A binder for the 3-hydroxylacyl-ACP dehydratase from Ottowia faces a mixed surface. The site combines a largely hydrophobic strand, exposed backbone groups, and charged side chains on nearby loops and a helix. The chemical problem is to cover the greasy parts without burying polar groups that have no partner.

Target sequence: MSADTVFDAAAGQGRDWIAARIPHQGRMCLLDRVDRMSATESVCSAISHTDADNPLREGGRLGAACGIEYAAQAMALHGALAAQARQVPAPTMGFLVSVRSVALHVPRLDDVPGRLTVQARSDADNGDHSVYTFAISAEDGRPLVDGRAVVMLDAAPLVSS

Starting binder, a 70-residue minibinder: MELRKISEEPDPETGFKNAIYEYEGRYYLALVNENGEVLYLTDNFKEPDSENAQEFWKVMKKTVREYLKR

Predicted structure:
């Protein structure tokens, strides 16, 4: 299967397909559809922000910064597919180590009507870590949360010096 | 084993800061606003049993918030 075929096969896939490819299970799997996928971009949809039992809610509210977790899951999915396209094992210890330039355009997500669009664009991948630009938007295109994230594949550098 | 702060880096563009904590061999990123409020804490726990993870996250958020008040 070519690298383009790995990414192309993701388009249109649903929640169960996504959950099988990221570590987030049950209600922690926040995405429900892959809209587009390529070597450089992951675009997914979500409706879980409307769920009263969303696990990230505090005091009945889903704070806007929780959109970062939505983006992180789109990044995790992209990373898993990128590993598959390279025919290497998916990272076992990848995690979010930095979020910068975070803009919160709304105070909360739970009252946003319609589906969220969750975009993550890979800006760099140097084998040790990946850099993404991400954006969460409403169904009508209104920006909700955006920023830049770094994902590392190994925590060892964090404990050094 | 207690929560340990690994690093803390401000983002001068936004006034937020990134703080990395270690707890029981795992690493967590907190996004903290100018007032010391935790806006986001990563789910690097990544356990298959999401209900147990949810309870763990509630405890972790509270623990980080208390640590930041020191």
């Amino acid at each position: 299967m070519s690298a383009d075929t790995v990414f192309d096969a993701a388009a249109g896939q649903g929640r169960d397909w996504i959950a099988a490819r990221i570590p987030h299970q049950g209600r922690m799997c926040l995405l429900d559809r892959v809209d587009r996928m390529s070597a450089t971009e992951s675009v997914c949809s979500a409706i879980s922000h409307t769920d009263a039992d969303n696990p990230l809610r505090e005091g009945g509210r889903l704070g806007a910064a929780c959109g970062i977790e939505y983006a992180a899951q789109a990044m995790a999915l992209h990373g898993a597919l990128a590993a598959q396209a390279r025919q290497v094992p998916a990272p076992t210890m990848g995690f979010l180590v930095s979020v910068r330039s975070v803009a919160l355009h709304v105070p909360r997500l739970d009252d946003v009507p319609g589906r969220l669009t969750v975009q993550a664009r890979s800006d760099a991948d140097n084998g040790d870590h990946s850099v993404y630009t991400f954006a969460i938007s409403a169904e009508d295109g209104r920006p909700l949360v955006d920023g830049r994230a770094v994902v590392m594949l190994d925590a060892a550098p964090l404990v050094s010096s | 084993m207690e929560l340990r702060k690994i690093s803390e880096e401000p983002d001068p563009e936004t006034g937020f800061k990134n703080a990395i904590y270690e707890y029981e061999g795992r690493y967590y990123l907190a996004l903290v606003n100018e007032n010391g409020e935790v806006l986001y804490l990563t789910d690097n726990f990544k356990e298959p049993d999401s209900e147990n993870a949810q309870e763990f996250w509630k405890v972790m958020k509270k623990t980080v918030r208390e640590y930041l008040k020191r």

All structures and outcomes here come from computer predictions, not from measurements. Mutations are always in the binder, and each variant is compared with the parent sequence, the best design up to that point.

## Variant 1

Does Thr14Val + Leu31Phe leave the target bound more firmly than the parent sequence does?

Prediction: No, less firmly.

Binder Thr14 rests against target Ser101, whereas valine only grazes that loop. On the third strand, Phe31 keeps leucine's contacts with target Val99 and Val102 and reaches Ala65 and Ile68 too. The extra hydrophobic contact brings no net gain, perhaps because the loop fits less closely. The parent stays.

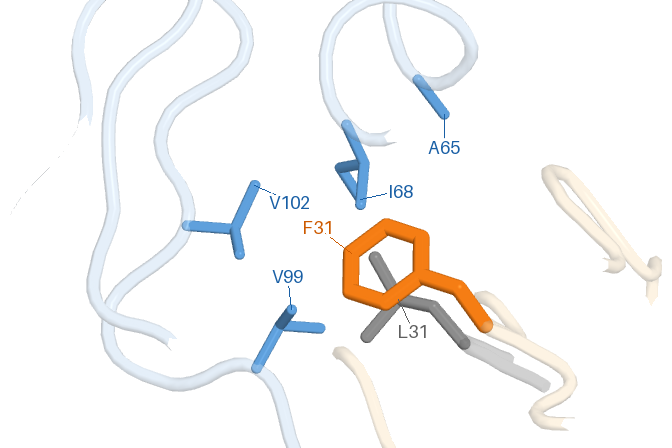
Leu31Phe beside target Ala65, Ile68, Val99 and Val102, with the old side chain gray, the new one orange and target residues blue. Only one of the repeated predictions is pictured each time, with dashes for its possible hydrogen bonds; the description keeps to bonds found in a majority of the models.

## Variant 2

Is Glu9Thr + Tyr40Phe + Thr42Val + Ser50Glu better, worse or a tie?

Prediction: Far worse.

The variant has no reliable pose, so only the old contacts offer clues. Binder Glu9 forms a salt bridge with target Arg100, and Tyr40 hydrogen-bonds to target Glu69. Threonine lacks the charge and phenylalanine the hydroxyl. Either loss could matter, as could the changes at Thr42, against target Leu96, and at the more peripheral Ser50.

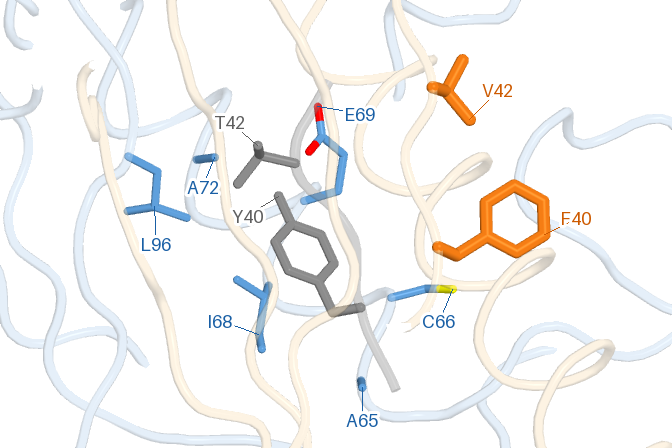
Tyr40Phe + Thr42Val laid onto the parent's pose, near target Ala65, Ile68, Glu69 and Leu96.

## Variant 3

Were the binder to carry Glu13Gln + Leu39Ala + Glu47Asp, how would it fare?

Prediction: Likely far worse than the parent.

Again, no dependable pose emerges. In the parent, Glu13 hydrogen-bonds to target Ser101, Leu39 only brushes target Ala65 and Leu104, and Glu47 has no lasting contact. Removing the charge at 13 might weaken that bond, and shrinking Leu39 might loosen the binder's own sheet, but both are guesses.

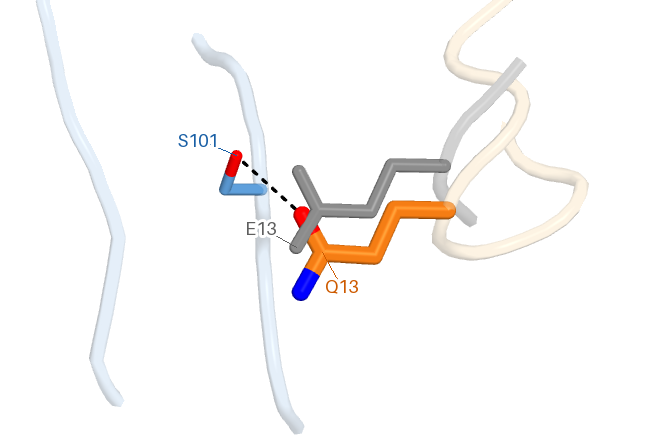
Glu13Gln beside target Ser101.

## Variant 4

What does Glu13Asp + Glu51Gln + Lys61Glu do to predicted binding strength?

Prediction: It decreases.

Binder Asp13 preserves the hydrogen bond to target Ser101. Gln51, however, gives up the salt bridge to target Arg27, and the helix mutation at 61 replaces the positive partner of target Glu58 with a like charge. The pose shifts. Lost charge pairing is a plausible cause, though the mutations cannot be separated.

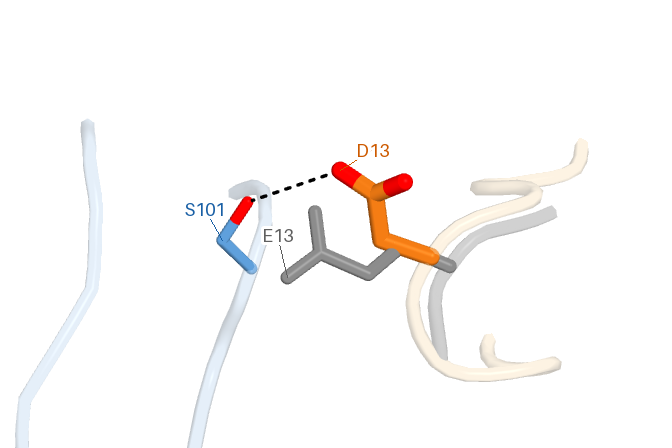
Glu13Asp beside target Ser101.

## Variant 5

Does Asp49Lys + Ser50Thr + Glu51Asp make the binder less effective?

Prediction: No, more effective.

None of the new loop residues touches the target steadily, and the bridge from position 51 to target Arg27 disappears, so it seems dispensable. The pose shifts: binder Ala53 now meets target Pro55, and Gln54 hydrogen-bonds to the backbone of target Ala52 and Asn54. The loop may therefore help indirectly, by seating the adjoining helix. This variant becomes the parent sequence.

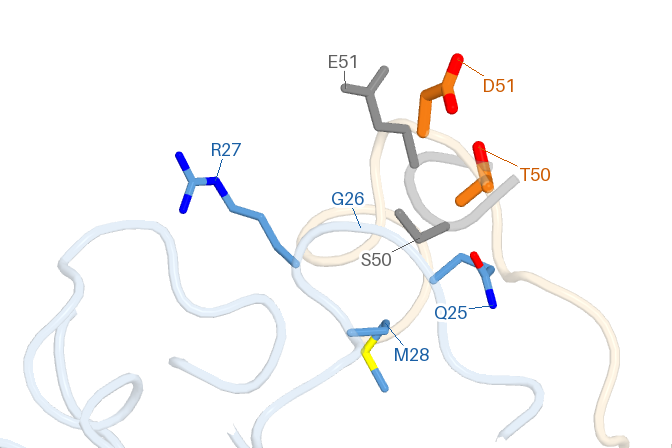
Ser50Thr + Glu51Asp near target Gln25, Gly26, Arg27 and Met28.

## Variant 6

Would Asp11Gln + Leu29Ile + Lys46Met + Glu47Ala outcompete the parent for the target?

Prediction: No, it would plausibly lose by a wide margin.

Binder Gln11 extends aspartate's backbone hydrogen bonding from target Ser101 to Val99 and Val102. But Ile29 trades target Ser98 for Phe95, Met46 moves from target Pro23 to Met93, and Ala47 remains out of contact. Binder Asn44 also loses its bond to the target Leu96 backbone. Poorer seating along the target strand may outweigh the new bonds.

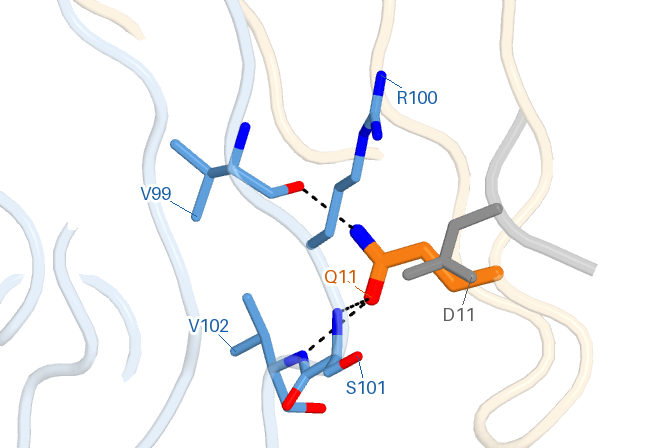
Asp11Gln beside target Val99, Arg100, Ser101 and Val102.

## Variant 7

Does Asp11Leu + Phe16Val hold the target more firmly than the parent does?

Prediction: No, much less firmly.

The model cannot place this variant with confidence. In the parent, Asp11 bonds to the target Ser101 backbone and Phe16 covers target Val102. A leucine side chain cannot hydrogen-bond and valine offers less surface than phenylalanine, so this binder loop may lose both polar and hydrophobic support.

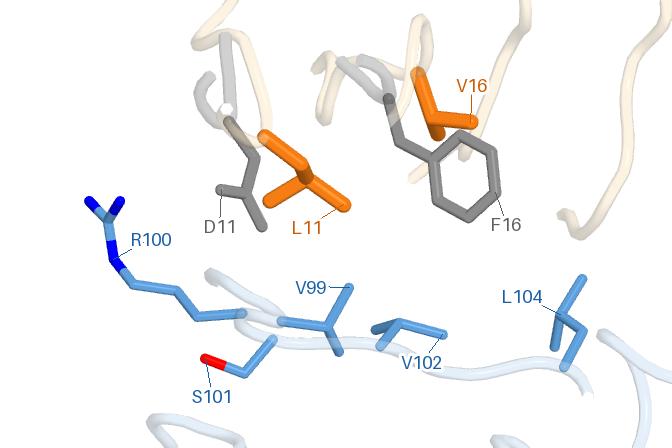
Asp11Leu + Phe16Val near target Arg100, Ser101, Val102 and Leu104.

## Variant 8

Better, worse or tie: where does Ile20Phe + Lys46Asp + Lys61Gly fall?

Prediction: Far worse.

Binder Ile20 lies against target Phe95 and Val97; phenylalanine keeps Val97 but exchanges Phe95 for Leu158. Asp46 only skims target Pro23. Gly61 removes the bridge to target Glu58 and may destabilize the binder helix, which would fit the loss of contact between binder Ala53 and target Pro55.

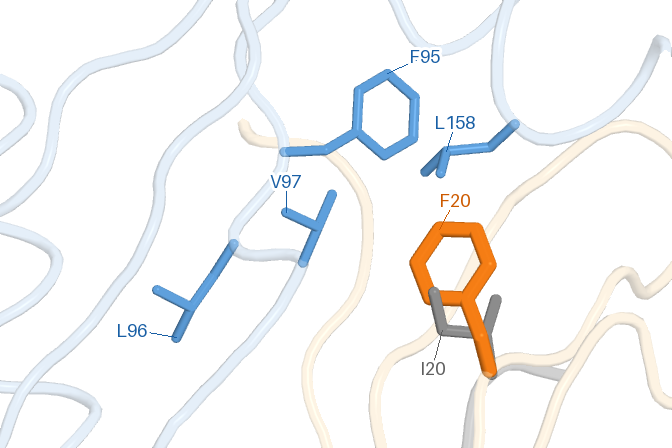
Ile20Phe near target Phe95, Leu96, Val97 and Leu158.

## Variant 9

How would a binder with Glu9Trp + Ala53Ile fare against the target?

Prediction: Likely much worse than the parent.

No trustworthy pose is found. Tryptophan cannot replace the salt bridge from binder Glu9 to target Arg100. Isoleucine adds branched bulk where the small Ala53 meets target Pro55, and may crowd the helix away. Either could account for the result.

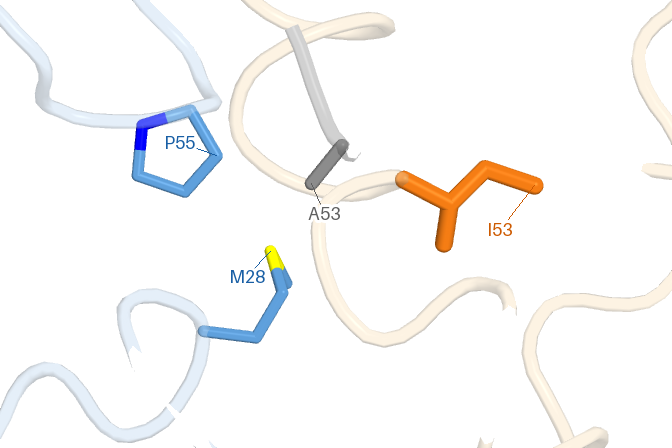
Ala53Ile laid onto the parent's pose, near target Met28 and Pro55.

## Variant 10

How does predicted binding strength respond to Gln54Arg + Lys61Pro?

Prediction: It falls sharply.

The pose is too uncertain to read new contacts. The parent's Gln54 bonds to the backbone of target Ala52 and Asn54, and arginine changes both its length and its charge. Proline at 61 removes the partner of target Glu58 and, lacking a backbone NH, probably disrupts the binder helix.

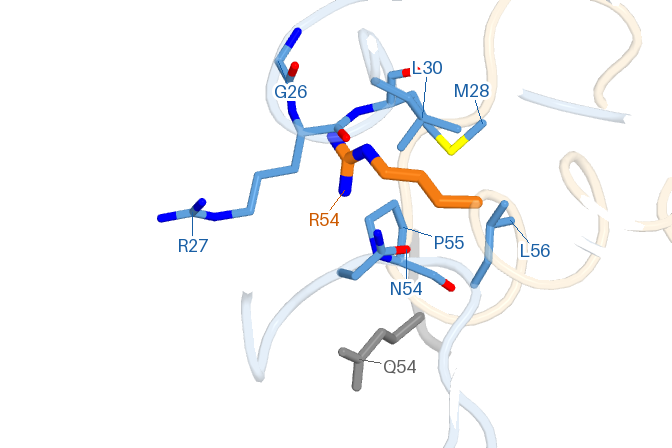
Gln54Arg laid onto the parent's pose, near target Arg27, Met28, Asn54 and Pro55.

## Variant 11

Is the binder less effective with Glu13Asp + Thr14Asn + Leu29Phe + Phe45Leu?

Prediction: No, it is more effective.

Binder Phe29 spans the target strand from Phe95 to Val99, more than leucine covers, although binder Leu31 loses its contacts there. Asp13 keeps the bond to target Ser101, while Asn14 and Asp11 gain bonds to the target Val102 backbone. Leu45 makes no steady contact. Broader cover and a better-paired loop may both contribute. All four mutations are carried forward.

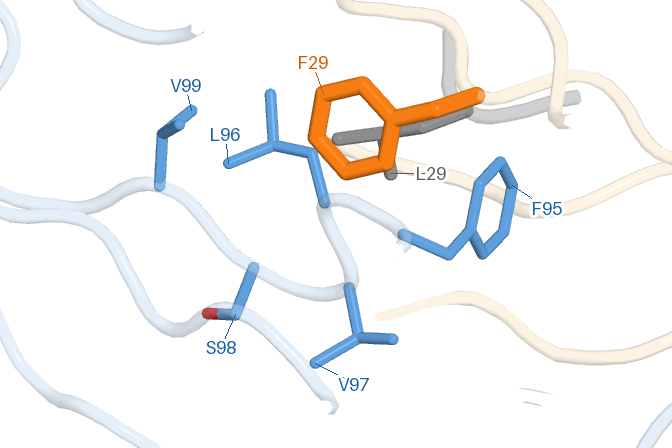
Leu29Phe against the target strand from Phe95 to Val99.

## Variant 12

Would Ile6Thr + Asp11Leu beat the parent in a contest for the target?

Prediction: No, it would probably lose heavily.

Binder Ile6 has only a glancing contact with target Leu158 to give up. Leu11 forfeits aspartate's bonds to the backbone of target Ser101 and Val102, and nearby binder Asp13 loses Ser101 too. This suggests that Asp11 organizes the loop, although an effect of Thr6 on the binder's first strand cannot be excluded.

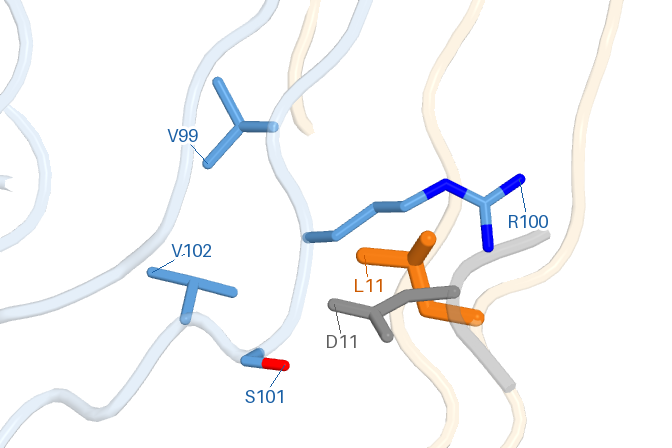
Asp11Leu beside target Val99, Arg100, Ser101 and Val102.

## Variant 13

With Gly15Asp + Asp43Ser, is the target held more firmly than by the parent?

Prediction: Yes, more firmly.

Neither new residue contacts the target steadily, so direct contacts do not explain the gain. Removing the charge of binder Asp43 from near target Phe95 may help its neighbor Asn44, which now bonds to the target Leu96 backbone. Binder Pro12 also meets target Arg100, while Glu9 loses a bond to target Ser98. This variant becomes the parent sequence.

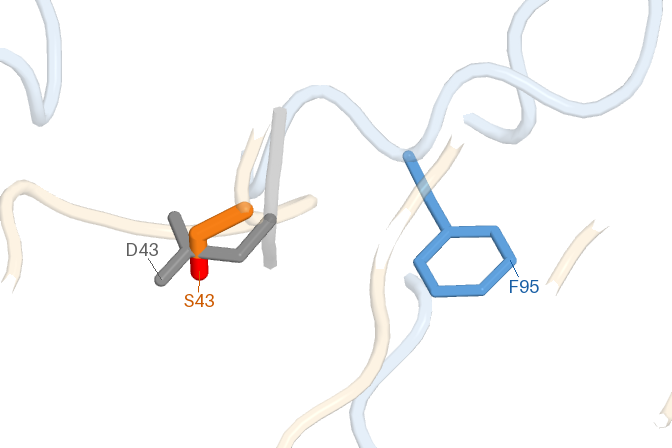
Asp43Ser near target Phe95.

## Variant 14

Should Glu9Ala + Phe29Gln + Glu47Lys + Ala53Val be tagged better, worse or tie?

Prediction: Far worse.

Binder Ala9 cannot pair with target Arg100. Gln29 bonds to the target Leu96 backbone but abandons the ring's cover of Val97 through Val99. Lys47 leaves target Met28, which Val53 now reaches. Binder Asn18 also loses its bond to the target Val99 backbone. A new polar contact seems a poor exchange for these losses.

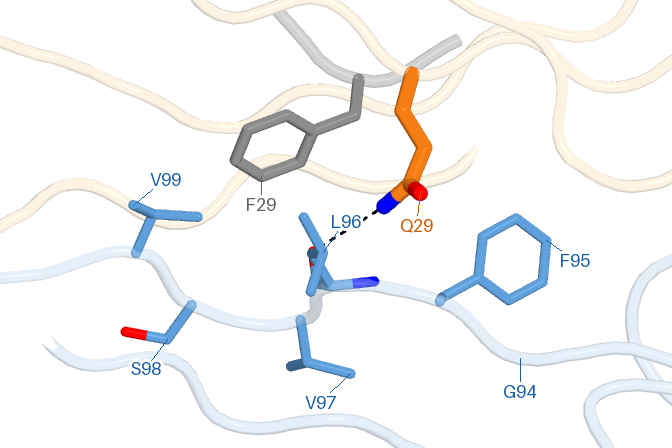
Phe29Gln beside the target strand from Phe95 to Val99.

## Variant 15

If the binder carried Leu39Ile + Thr42Ser, how would it compare with the parent?

Prediction: Likely far worse.

Both are conservative changes in the fourth strand. Binder Ile39 gains contact with target Ala65, but Ser42 loses threonine's hydrogen bond to target Glu69. Threonine's methyl group may help to orient the hydroxyl. Bonds from binder Asn44 and Asp11 to the backbone of target Leu96 and Val102, respectively, also vanish, suggesting a wider disturbance.

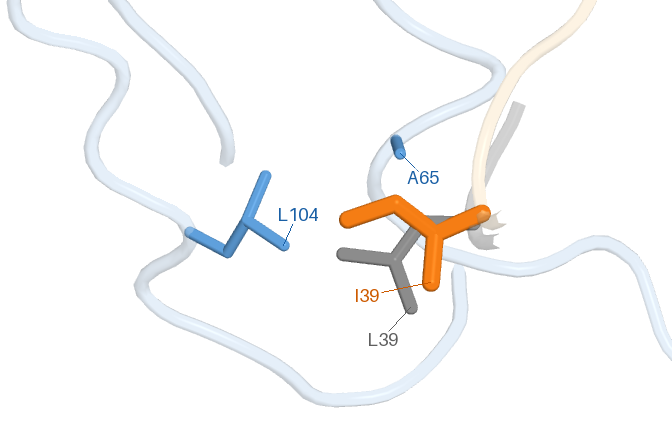
Leu39Ile near target Ala65 and Leu104.

## Variant 16

What is the impact of Leu39Glu + Gln54Arg on predicted binding strength?

Prediction: It decreases greatly.

Binder Arg54 keeps glutamine's backbone bonds and adds one to target Asp53. Glu39 remains marginal, but puts a charge near the nonpolar target Ala65 and Leu104. Elsewhere, binder Glu9 and Pro12 both lose target Arg100. A local gain at the helix may come at the expense of the other end of the interface. The parent stays.

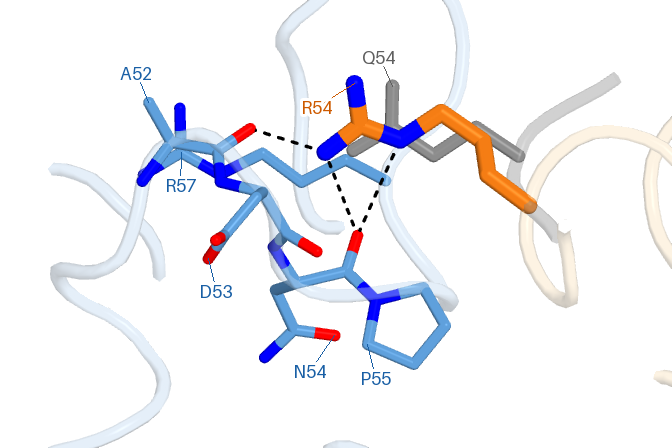
Gln54Arg beside target Ala52, Asp53, Asn54, Pro55 and Arg57.

## What the predictions favor

The best design is variant 13, which also carries the mutations of variants 5 and 11. It is predicted to bind far better than the starting binder, with a confidently modelled interface.

Its sequence: MELRKISEEPDPDNDFKNAIYEYEGRYYFALVNENGEVLYLTSNLKEPKTDNAQEFWKVMKKTVREYLKR

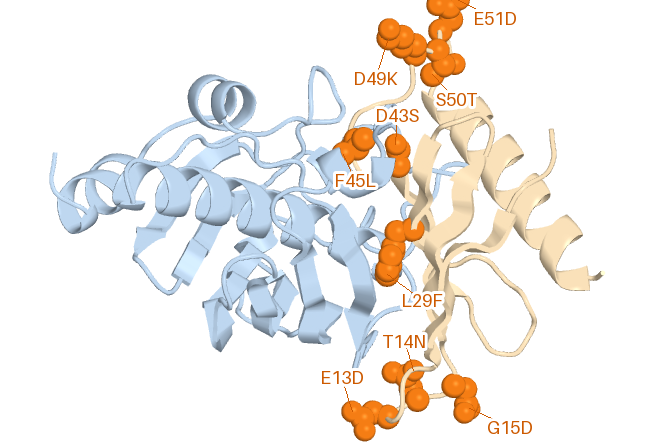
The whole final complex, with the target pale blue, the binder pale orange and side chains that differ from the start as orange spheres.

Every variant combines mutations, so the preferences below are inferences. Along the target strand from Phe95 to Val99, the predictions favor hydrophobic cover from binder Ile20, Tyr27 and Phe29, with Asn18 and Asn44 pairing with exposed backbone. Around target Arg100 to Val102, they favor acidic Glu9 for the salt bridge, short polar Asp11, Asp13 and Asn14 for hydrogen bonds, and Phe16 for nonpolar cover.

Target Glu69 appears to suit the hydroxyls of binder Tyr40 and Thr42. On the binder helix, the favored pattern is a small Ala53 against target Pro55, Gln54 bonding to the nearby backbone, and a positive Lys61 facing target Glu58.

The predictions argue against removing the charge at binder position 9, making 11 hydrophobic, making 29 polar, replacing Leu39, or putting acidic or helix-breaking residues at 61. They also discourage judging a mutation by its added contacts alone: the favored designs keep the whole interface seated, sometimes with changes that make no steady contact with the target.